Target, Mitotic-spindle organizing protein 1: MCAHGHPTTDMDALYDLSQLLETGLDRETLAVLIGLTEQGVNPEALAAVVKELRRESAALRAAEAEAAEAEGGS

Starting nanobody (VHH): QLQLVESGGGLVQAGGSLRLSCTASGRTHPMGWFRQGPGKEREFVALILRSDGAAYYADSVKGRFTISRDNAKNTLYLQMNSLKSEDTAVYYCAALVYLPGTGSIYQYWGKGTRVTVSS

Backbone model:
């Protein structure tokens, strides 16, 4: 059966689209971003925050990997 | 755990100014201000990025409010000028934190500081 032509998007559909676009966002993060949009954070600000958090995440993971190698090395 | 402590709220006359502060523990993150007026939902006010200090504002406060950060003190500021009665709200400091173990973003909120603008 075809869905009625109501433009409704649920969390599962948004998450699937996010995965197809290879955003790297998990479901919980996507929910946070949707909440920020609902509170009025404009799209430019939201995109900038995500970009910054990804850069911070990459830097943190790299630092943790270097620390783990130093501890495990002999 | 990240802790956010707001201060600087109070009673002020319309047309007046206030400066809010929010001190964060730990390392810096993208941070911002949100507010909740009486009987209203919480709404975005301003945010500032850590890396380049770019700032973004809600249309309702643009030109009147200025967000800034002192990285040495790990302190976020909101300079509020030309205050109006509709600016009356509890103002919340917020931070967005990437959790390294899970890959998730988490929002941290302060307890809020009350701003009352009287006419």
């Amino acid at each position: 059966m075809c869905a009625h032509g109501h433009p409704t998007t649920d969390m599962d559909a948004l998450y699937d689209l996010s995965q197809l676009l290879e955003t790297g966002l998990d479901r919980e993060t996507l929910a946070v971003l949707i909440g920020l949009t609902e509170q009025g954070v404009n799209p430019e600000a939201l995109a900038a925050v995500v970009k910054e958090l990804r850069r911070e995440s990459a830097a943190l993971r790299a630092a943790e990997a270097e620390a783990a190698e130093a501890e495990g090395g002999s | 755990q990240l802790q956010l402590v707001e201060s600087g709220g109070g009673l002020v006359q319309a047309g007046g100014s206030l400066r809010l502060s929010c001190t964060a523990s730990g390392r810096t993150h993208p941070m911002g201000w949100f507010r909740q007026g009486p009987g209203k939902e919480r709404e975005f006010v301003a945010l500032i990025l850590r890396s380049d200090g770019a700032a973004y504002y809600a249309d309702s406060v643009k030109g009147r409010f200025t967000i800034s950060r002192d990285n040495a003190k790990n302190t976020l500021y909101l300079q509020m000028n030309s205050l109006k009665s509709e600016d009356t709200a509890v103002y919340y400091c917020a931070a967005l934190v990437y959790l390294p173990g899970t890959g998730s973003i988490y929002q941290y909120w302060g307890k809020g500081t009350r701003v009352t603008v009287s006419s």

The site was mostly helical. The target offered a hydrophobic surface made of V32, L36, V41, A45, A48, V49, L53 and L60, alongside polar residues including D26, T29, Q39, E52, R55 and E56. Numbering runs sequentially along each chain, without an antibody scheme. All structures and effects on binding were computed, not measured.

## Candidate 1: L47I

Binder L47 rested against target V49. With L47I, the nanobody was predicted to bind about as tightly as the start, which was retained. Isoleucine only grazed V49, suggesting some tolerance in the shape of this hydrophobic side chain.

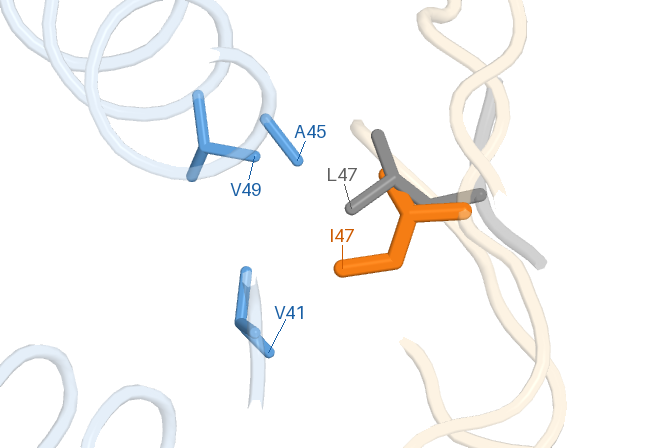
L47I beside target V41, A45 and V49, with the old side chain gray, the new one orange and target residues blue. The close-ups each come from a single predicted structure, whose polar contacts are dashed; the description keeps to bonds found in a majority of the models.

## Candidate 2: Y98L and I105Q

Binder Y98 touched and hydrogen-bonded to target S57, while I105 lay against target T29 and L53, with a backbone hydrogen bond to T29. With Y98L and I105Q in place, modelled binding was about the same, and neither was kept. Leucine met target E56 and L60, and glutamine preserved the packing but lost the backbone bond. A gain and a loss may have cancelled.

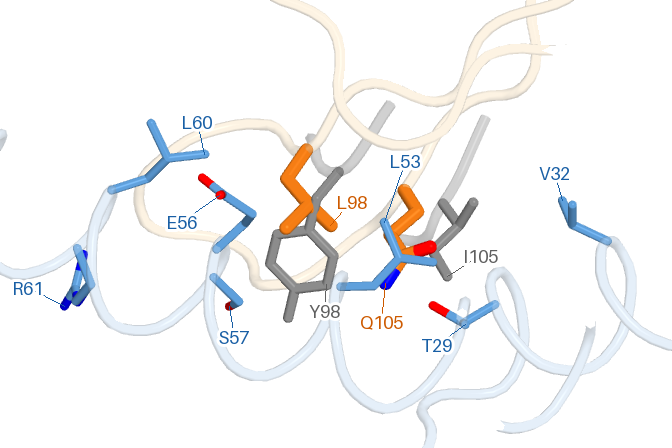
Y98L and I105Q with target T29, L53, E56, S57 and L60.

## Candidate 3: S51E and I105V

Binder S51 hydrogen-bonded to target E52, and I105 contacted target T29 and L53. Assessed together, S51E and I105V outperformed the start in the prediction, and both were carried forward.

E51 kept a backbone bond to target E52 and formed a salt bridge with target R55, while valine reproduced the isoleucine's contacts. The bridge may have outweighed repulsion from target E52 and E56, but neither substitution was tested alone.

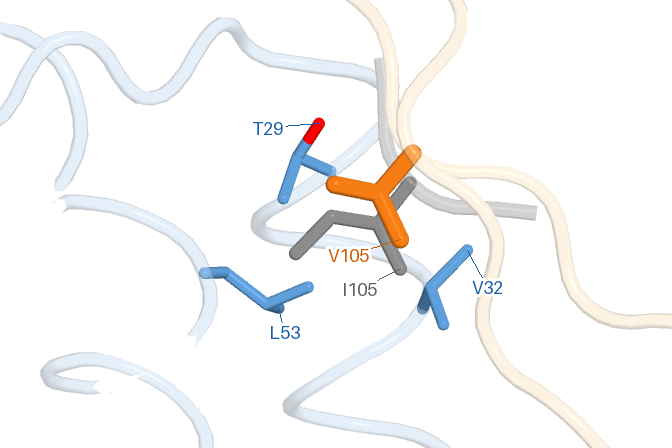
I105V with target T29, V32 and L53.

## Candidate 4: S104Y

Binder S104 made a hydrogen bond to target D26. Per the model, S104Y lowered affinity relative to the best design so far, so serine stayed. Tyrosine leaned on target E28 instead. Elsewhere, binder R42 lost its hydrogen bond to target Q39, and binder R50 exchanged a backbone bond to target E52 for a salt bridge. The bulky ring may have shifted the pose.

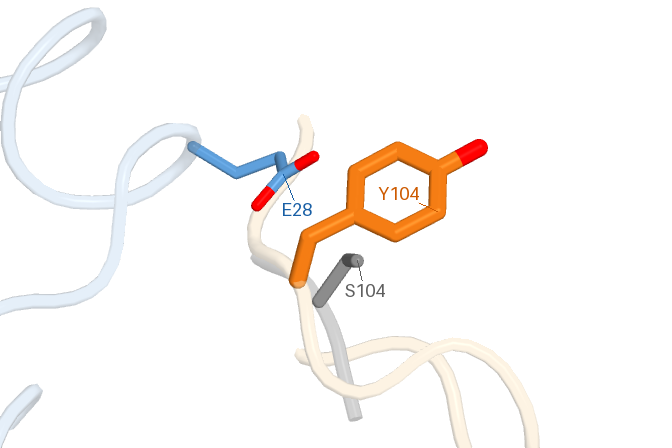
S104Y near target E28, with the old binder laid onto the new pose.

## Candidate 5: Y56Q

Binder Y56 covered target E44, A45 and A48. In this binder, Y56Q reduced predicted binding and was dropped. Glutamine still reached E44 and A45 but not A48, and hydrogen bonds to target Q39 and E52 disappeared elsewhere. Alanines leave a helix face fairly flat, which probably suited a broad ring better than a flexible amide.

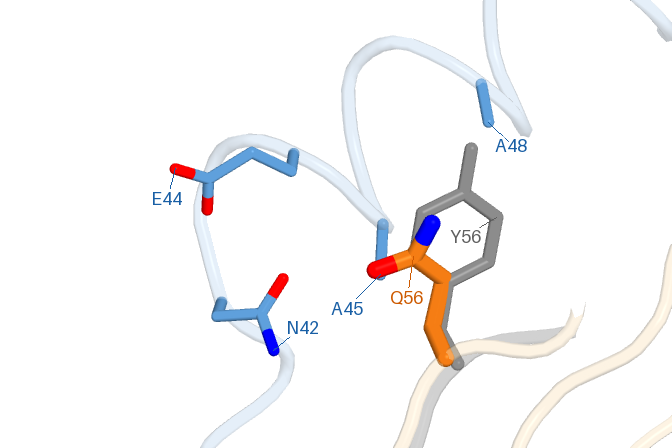
Y56Q with target N42, E44, A45 and A48.

## Candidate 6: P30L and L49S

Binder P30 and L49 both touched target V49 and E52, and L49 also reached target A48. Combining P30L and L49S gave a looser predicted binder than the best design so far, and the pair was set aside. L30 retained proline's contacts, whereas S49 traded its packing for a hydrogen bond to target E52. Lost hydrophobic coverage is a plausible cause, though removing proline could also have loosened the loop.

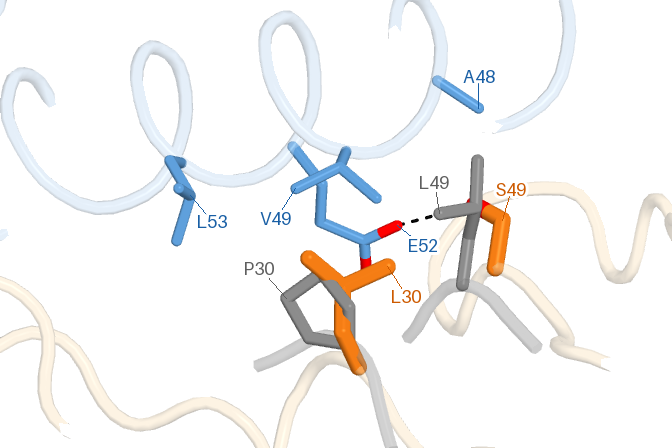
P30L and L49S with target A48, V49, E52 and L53.

## Candidate 7: L49I

Binder L49 sat against target A48, V49 and E52. With L49I in place, the target was engaged about equally well in the model, and leucine stayed. Isoleucine covered the same residues, which apparently sufficed despite some reshuffling of polar contacts around target E52 and E56.

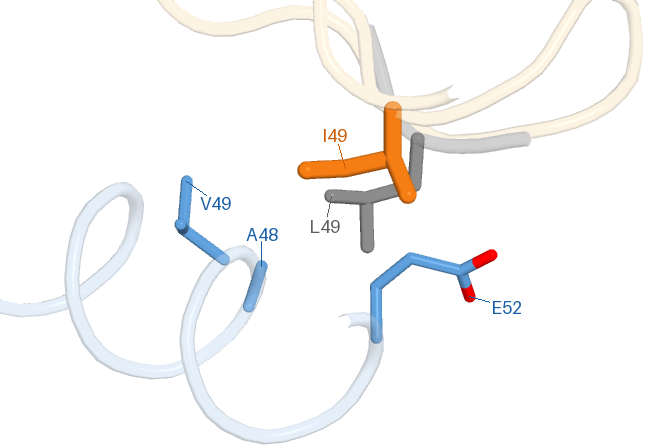
L49I with target A48, V49 and E52.

## Candidate 8: R27Y and L96V

Binder R27 formed a salt bridge with target E56, and L96 lightly brushed target V32, L36, V49 and L53. The candidate carrying R27Y and L96V was computed to underperform the best design so far by a wide margin and was discarded. It could not be placed reliably on the target, so no contacts explain the loss or assign it to either substitution.

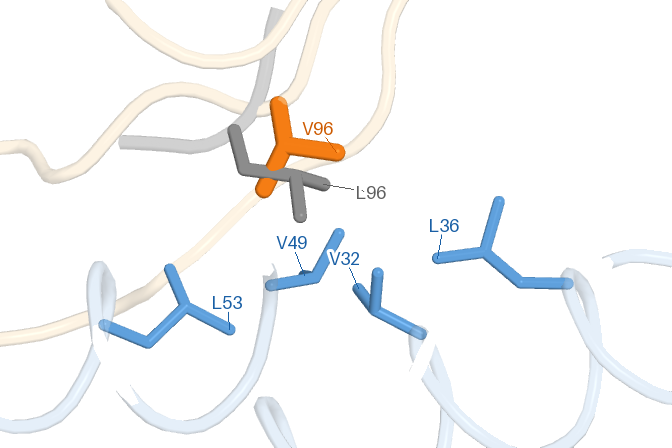
L96V with target V32, L36, V49 and L53.

## Candidate 9: Y56I

The ring of binder Y56 lay across target E44, A45 and A48. According to the model, Y56I sharply lowered affinity, and tyrosine was retained. No dependable pose emerged. One inference is that hydrophobicity alone could not replace the ring's shape and reach.

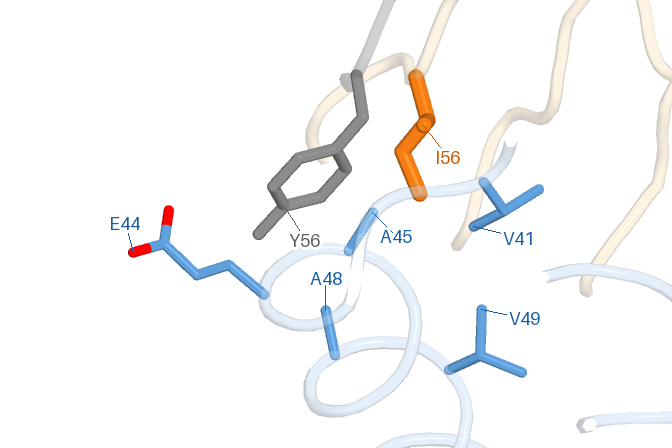
Y56I with target E44, A45 and A48.

## Candidate 10: R27M

Binder R27 paired with target E56. Here, R27M left predicted binding essentially unaltered and was not adopted. Methionine found no consistent partner, so the salt bridge seemed dispensable, as solvent-exposed ion pairs often are.

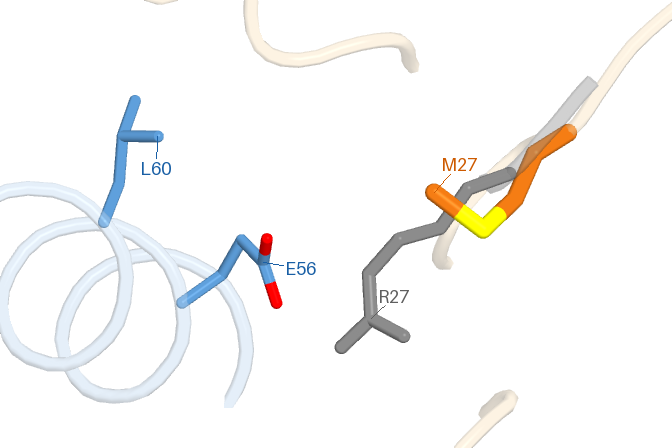
R27M with target E56 and L60.

## Candidate 11: H29G

Binder H29 rested on target E56. H29G produced a tighter predicted binder than the best design so far and was carried forward. Glycine only skimmed target E52, so new contacts did not explain the gain. Removing the side chain may have relieved crowding or allowed a more comfortable loop conformation.

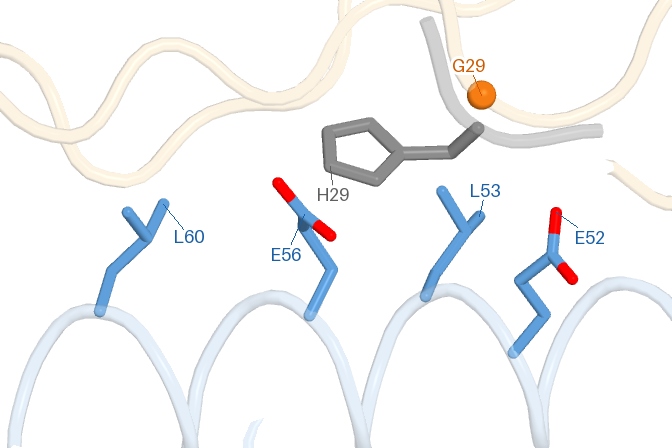
H29G with target E52, L53, E56 and L60.

## Candidate 12: S104Y

In the design now carrying G29, binder S104 still hydrogen-bonded to target D26. With S104Y in place, modelled engagement was worse, and serine stayed. The ring touched target D26 and E28 without making that bond. As in candidate 4, aromatic packing seemed a poor trade at this acidic patch.

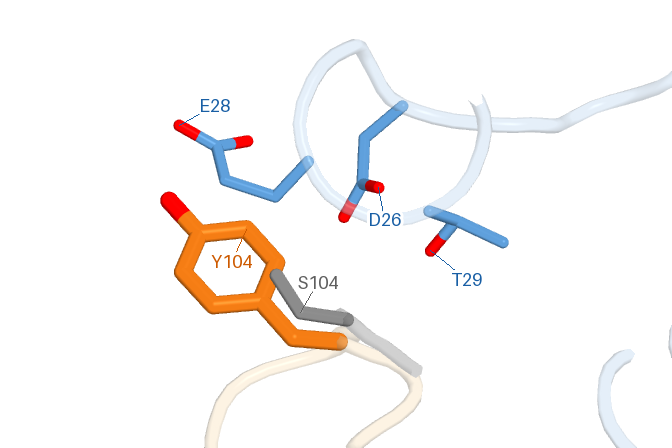
S104Y with target D26, E28 and T29.

## Candidate 13: A54S and S104R

Binder A54 had no lasting target contact, while S104 bonded to target D26. Assessed as a pair, A54S and S104R performed like the best design so far in the prediction, and neither was kept. S54 likewise found no partner, and R104 made only glancing contact with target D26 and E28. Its positive charge may have offset the missing hydrogen bond.

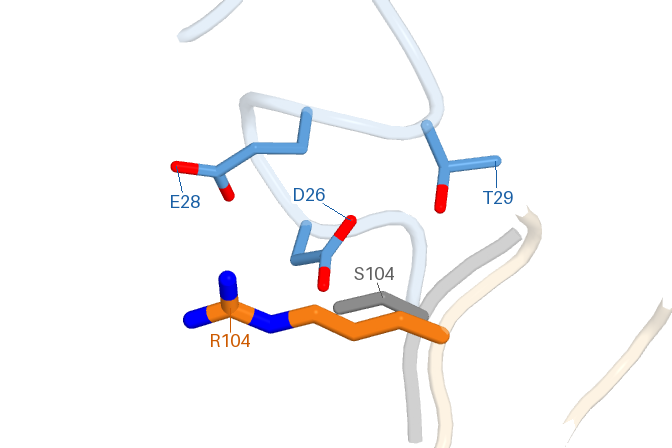
S104R with target D26, E28 and T29.

## Candidate 14: V105F and Q107Y

Binder V105 touched target T29 and L53, with a backbone bond to T29, and Q107 touched target V32. Per the model, V105F with Q107Y lowered affinity, and both were dropped.

F105 left target T29 and lay against L53, E56 and S57, while Y107 added target L36. Binder Y98 and P100 lost their packing against target S57 and L60, respectively. The added bulk may have displaced the loop.

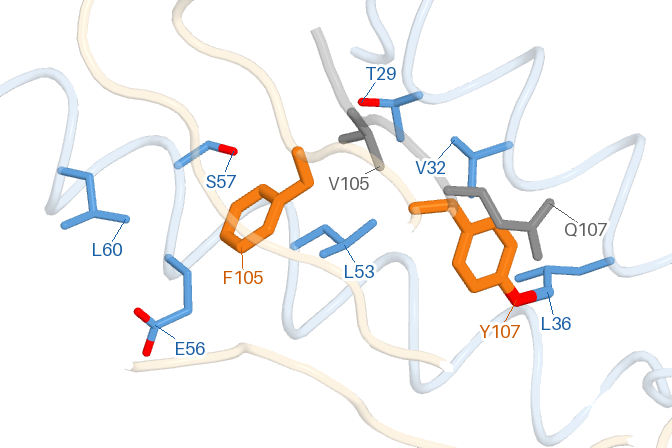
V105F and Q107Y with target T29, V32, L36, L53, E56 and S57.

## Candidate 15: Y56T and L96W

Binder Y56 spanned target E44, A45 and A48, and L96 now contacted target L53. In this binder, Y56T with L96W greatly reduced predicted binding, so neither was retained. Threonine reached only target A45, while tryptophan added target L36. Losing the tyrosine ring would fit candidates 5 and 9, although crowding by tryptophan could have contributed.

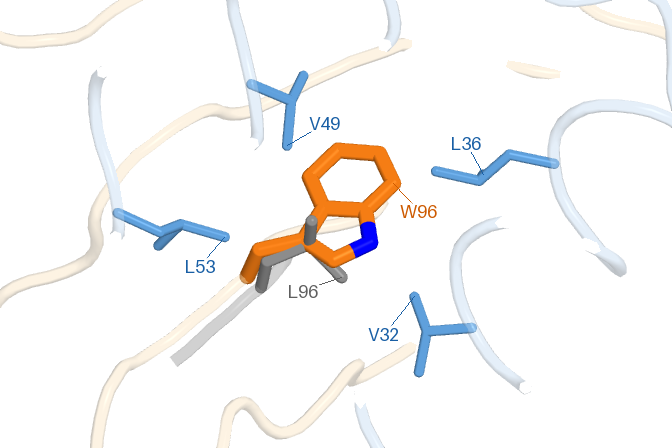
L96W with target V32, L36, V49 and L53.

## Candidate 16: G29D and Y98D

Binder G29 grazed target E52, while Y98 hydrogen-bonded to target S57 and lay against S57 and L60. G29D with Y98D yielded a far looser predicted binder than the best design so far and was discarded. D29 sat close to the like-charged target E56, and D98 scarcely reached target L53 and S57. Repulsion and lost packing were both plausible causes.

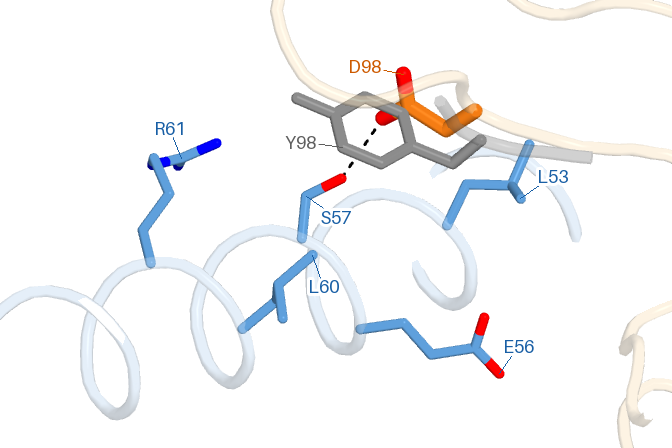
Y98D with target L53, E56, S57 and L60.

## Candidate 17: L47D

Binder L47 nestled against target V41 and V49. With L47D in place, computed engagement was far worse, and leucine stayed. The model settled on no reliable arrangement. Since isoleucine had been tolerated, the likely problem was the cost of burying a charge against hydrophobic side chains.

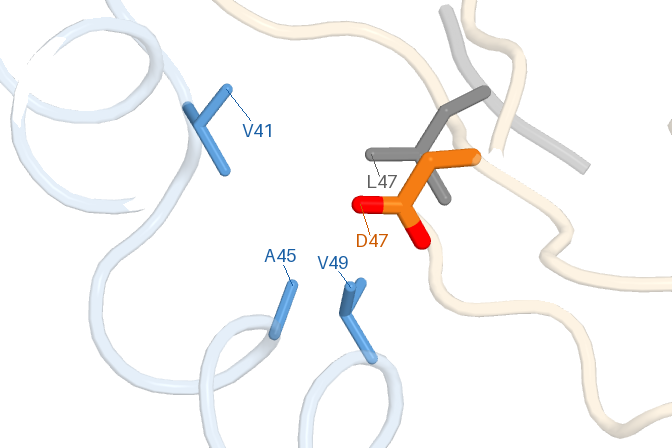
L47D with target V41, A45 and V49.

## Candidate 18: Y98V

Binder Y98 contacted target S57 and L60, hydrogen-bonding to the serine. Assessed alone, Y98V was predicted to outperform the best design so far and was carried forward.

Valine fitted against target L53, E56, S57 and L60, and binder G101 gained a backbone hydrogen bond to target E64. A compact hydrophobic side chain probably let the loop sit closer along the helix, more than repaying the lost bond.

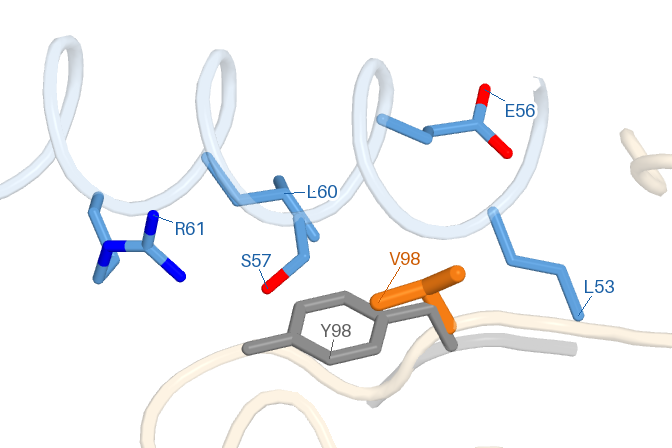
Y98V with target L53, E56, S57 and L60.

## Candidate 19: L49Q and S104M

Binder L49 covered target A48, V49 and E52, and S104 bonded to target D26. The model indicated that L49Q with S104M lowered affinity, and neither was kept.

Glutamine hydrogen-bonded to the backbone of target A48 but lost target V49. Methionine touched target E28 in place of D26, and binder V105 lost its backbone bond to target T29. Either substitution could have been responsible, though the loss of target V49 echoed candidate 6.

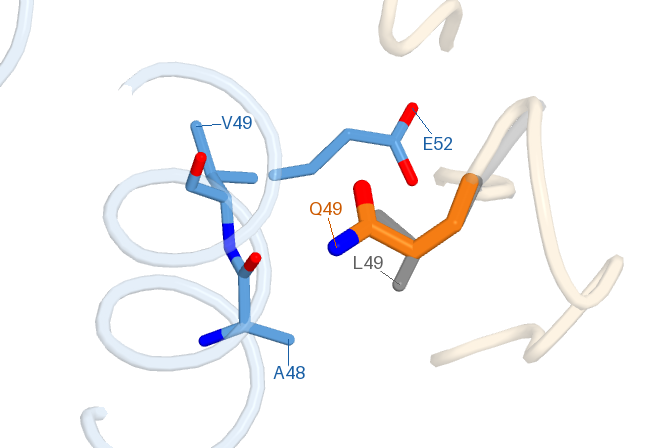
L49Q with target A48, V49 and E52.

## The best design and what the target wants

Candidate 18 was the best overall: QLQLVESGGGLVQAGGSLRLSCTASGRTGPMGWFRQGPGKEREFVALILREDGAAYYADSVKGRFTISRDNAKNTLYLQMNSLKSEDTAVYYCAALVVLPGTGSVYQYWGKGTRVTVSS

It carried H29G, S51E, Y98V and I105V, and was predicted to bind far better than the start, with a confidently modelled interface.

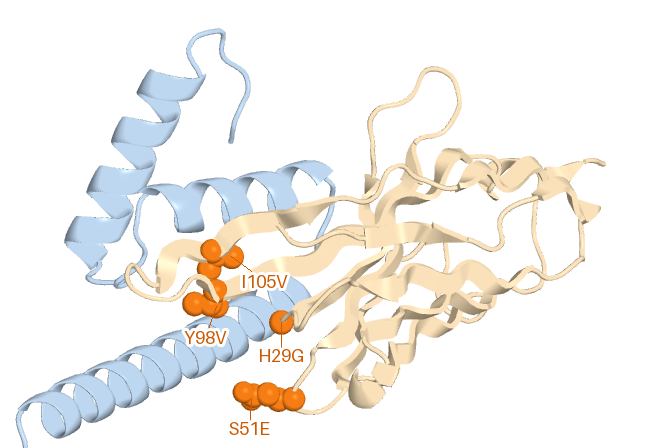
The final complex, with the target pale blue, the binder pale orange and side chains that differ from the start as orange spheres.

The predictions favored hydrophobic coverage of target L36, V41, A45, A48, V49 and L53. On the binder, that meant leucine or isoleucine at 47 and 49, and tyrosine at 56, where every candidate with a replacement fared worse. Binder F34 and F44 covered the region around target Q39 and V41 but were never varied. Binder P30 and L96 were changed only in pairs, leaving their own requirements uncertain.

In the binder's loops, the predictions favored compact residues: glycine at 29, valine at 98, and valine or isoleucine at 105, both of which kept the backbone bond to target T29. Polar contacts in the best design included binder E51 with target R55, though its benefit was never isolated, and binder S104 with target D26. The salt bridge from binder R27 appeared optional.

The predictions disfavored aspartate at binder position 47, loss of the ring at 56 and tyrosine at 104. On the weaker evidence of paired substitutions, they also argued against polar residues at 49, aspartate at 29 and 98, resizing 96, and aromatic bulk at 105 and 107.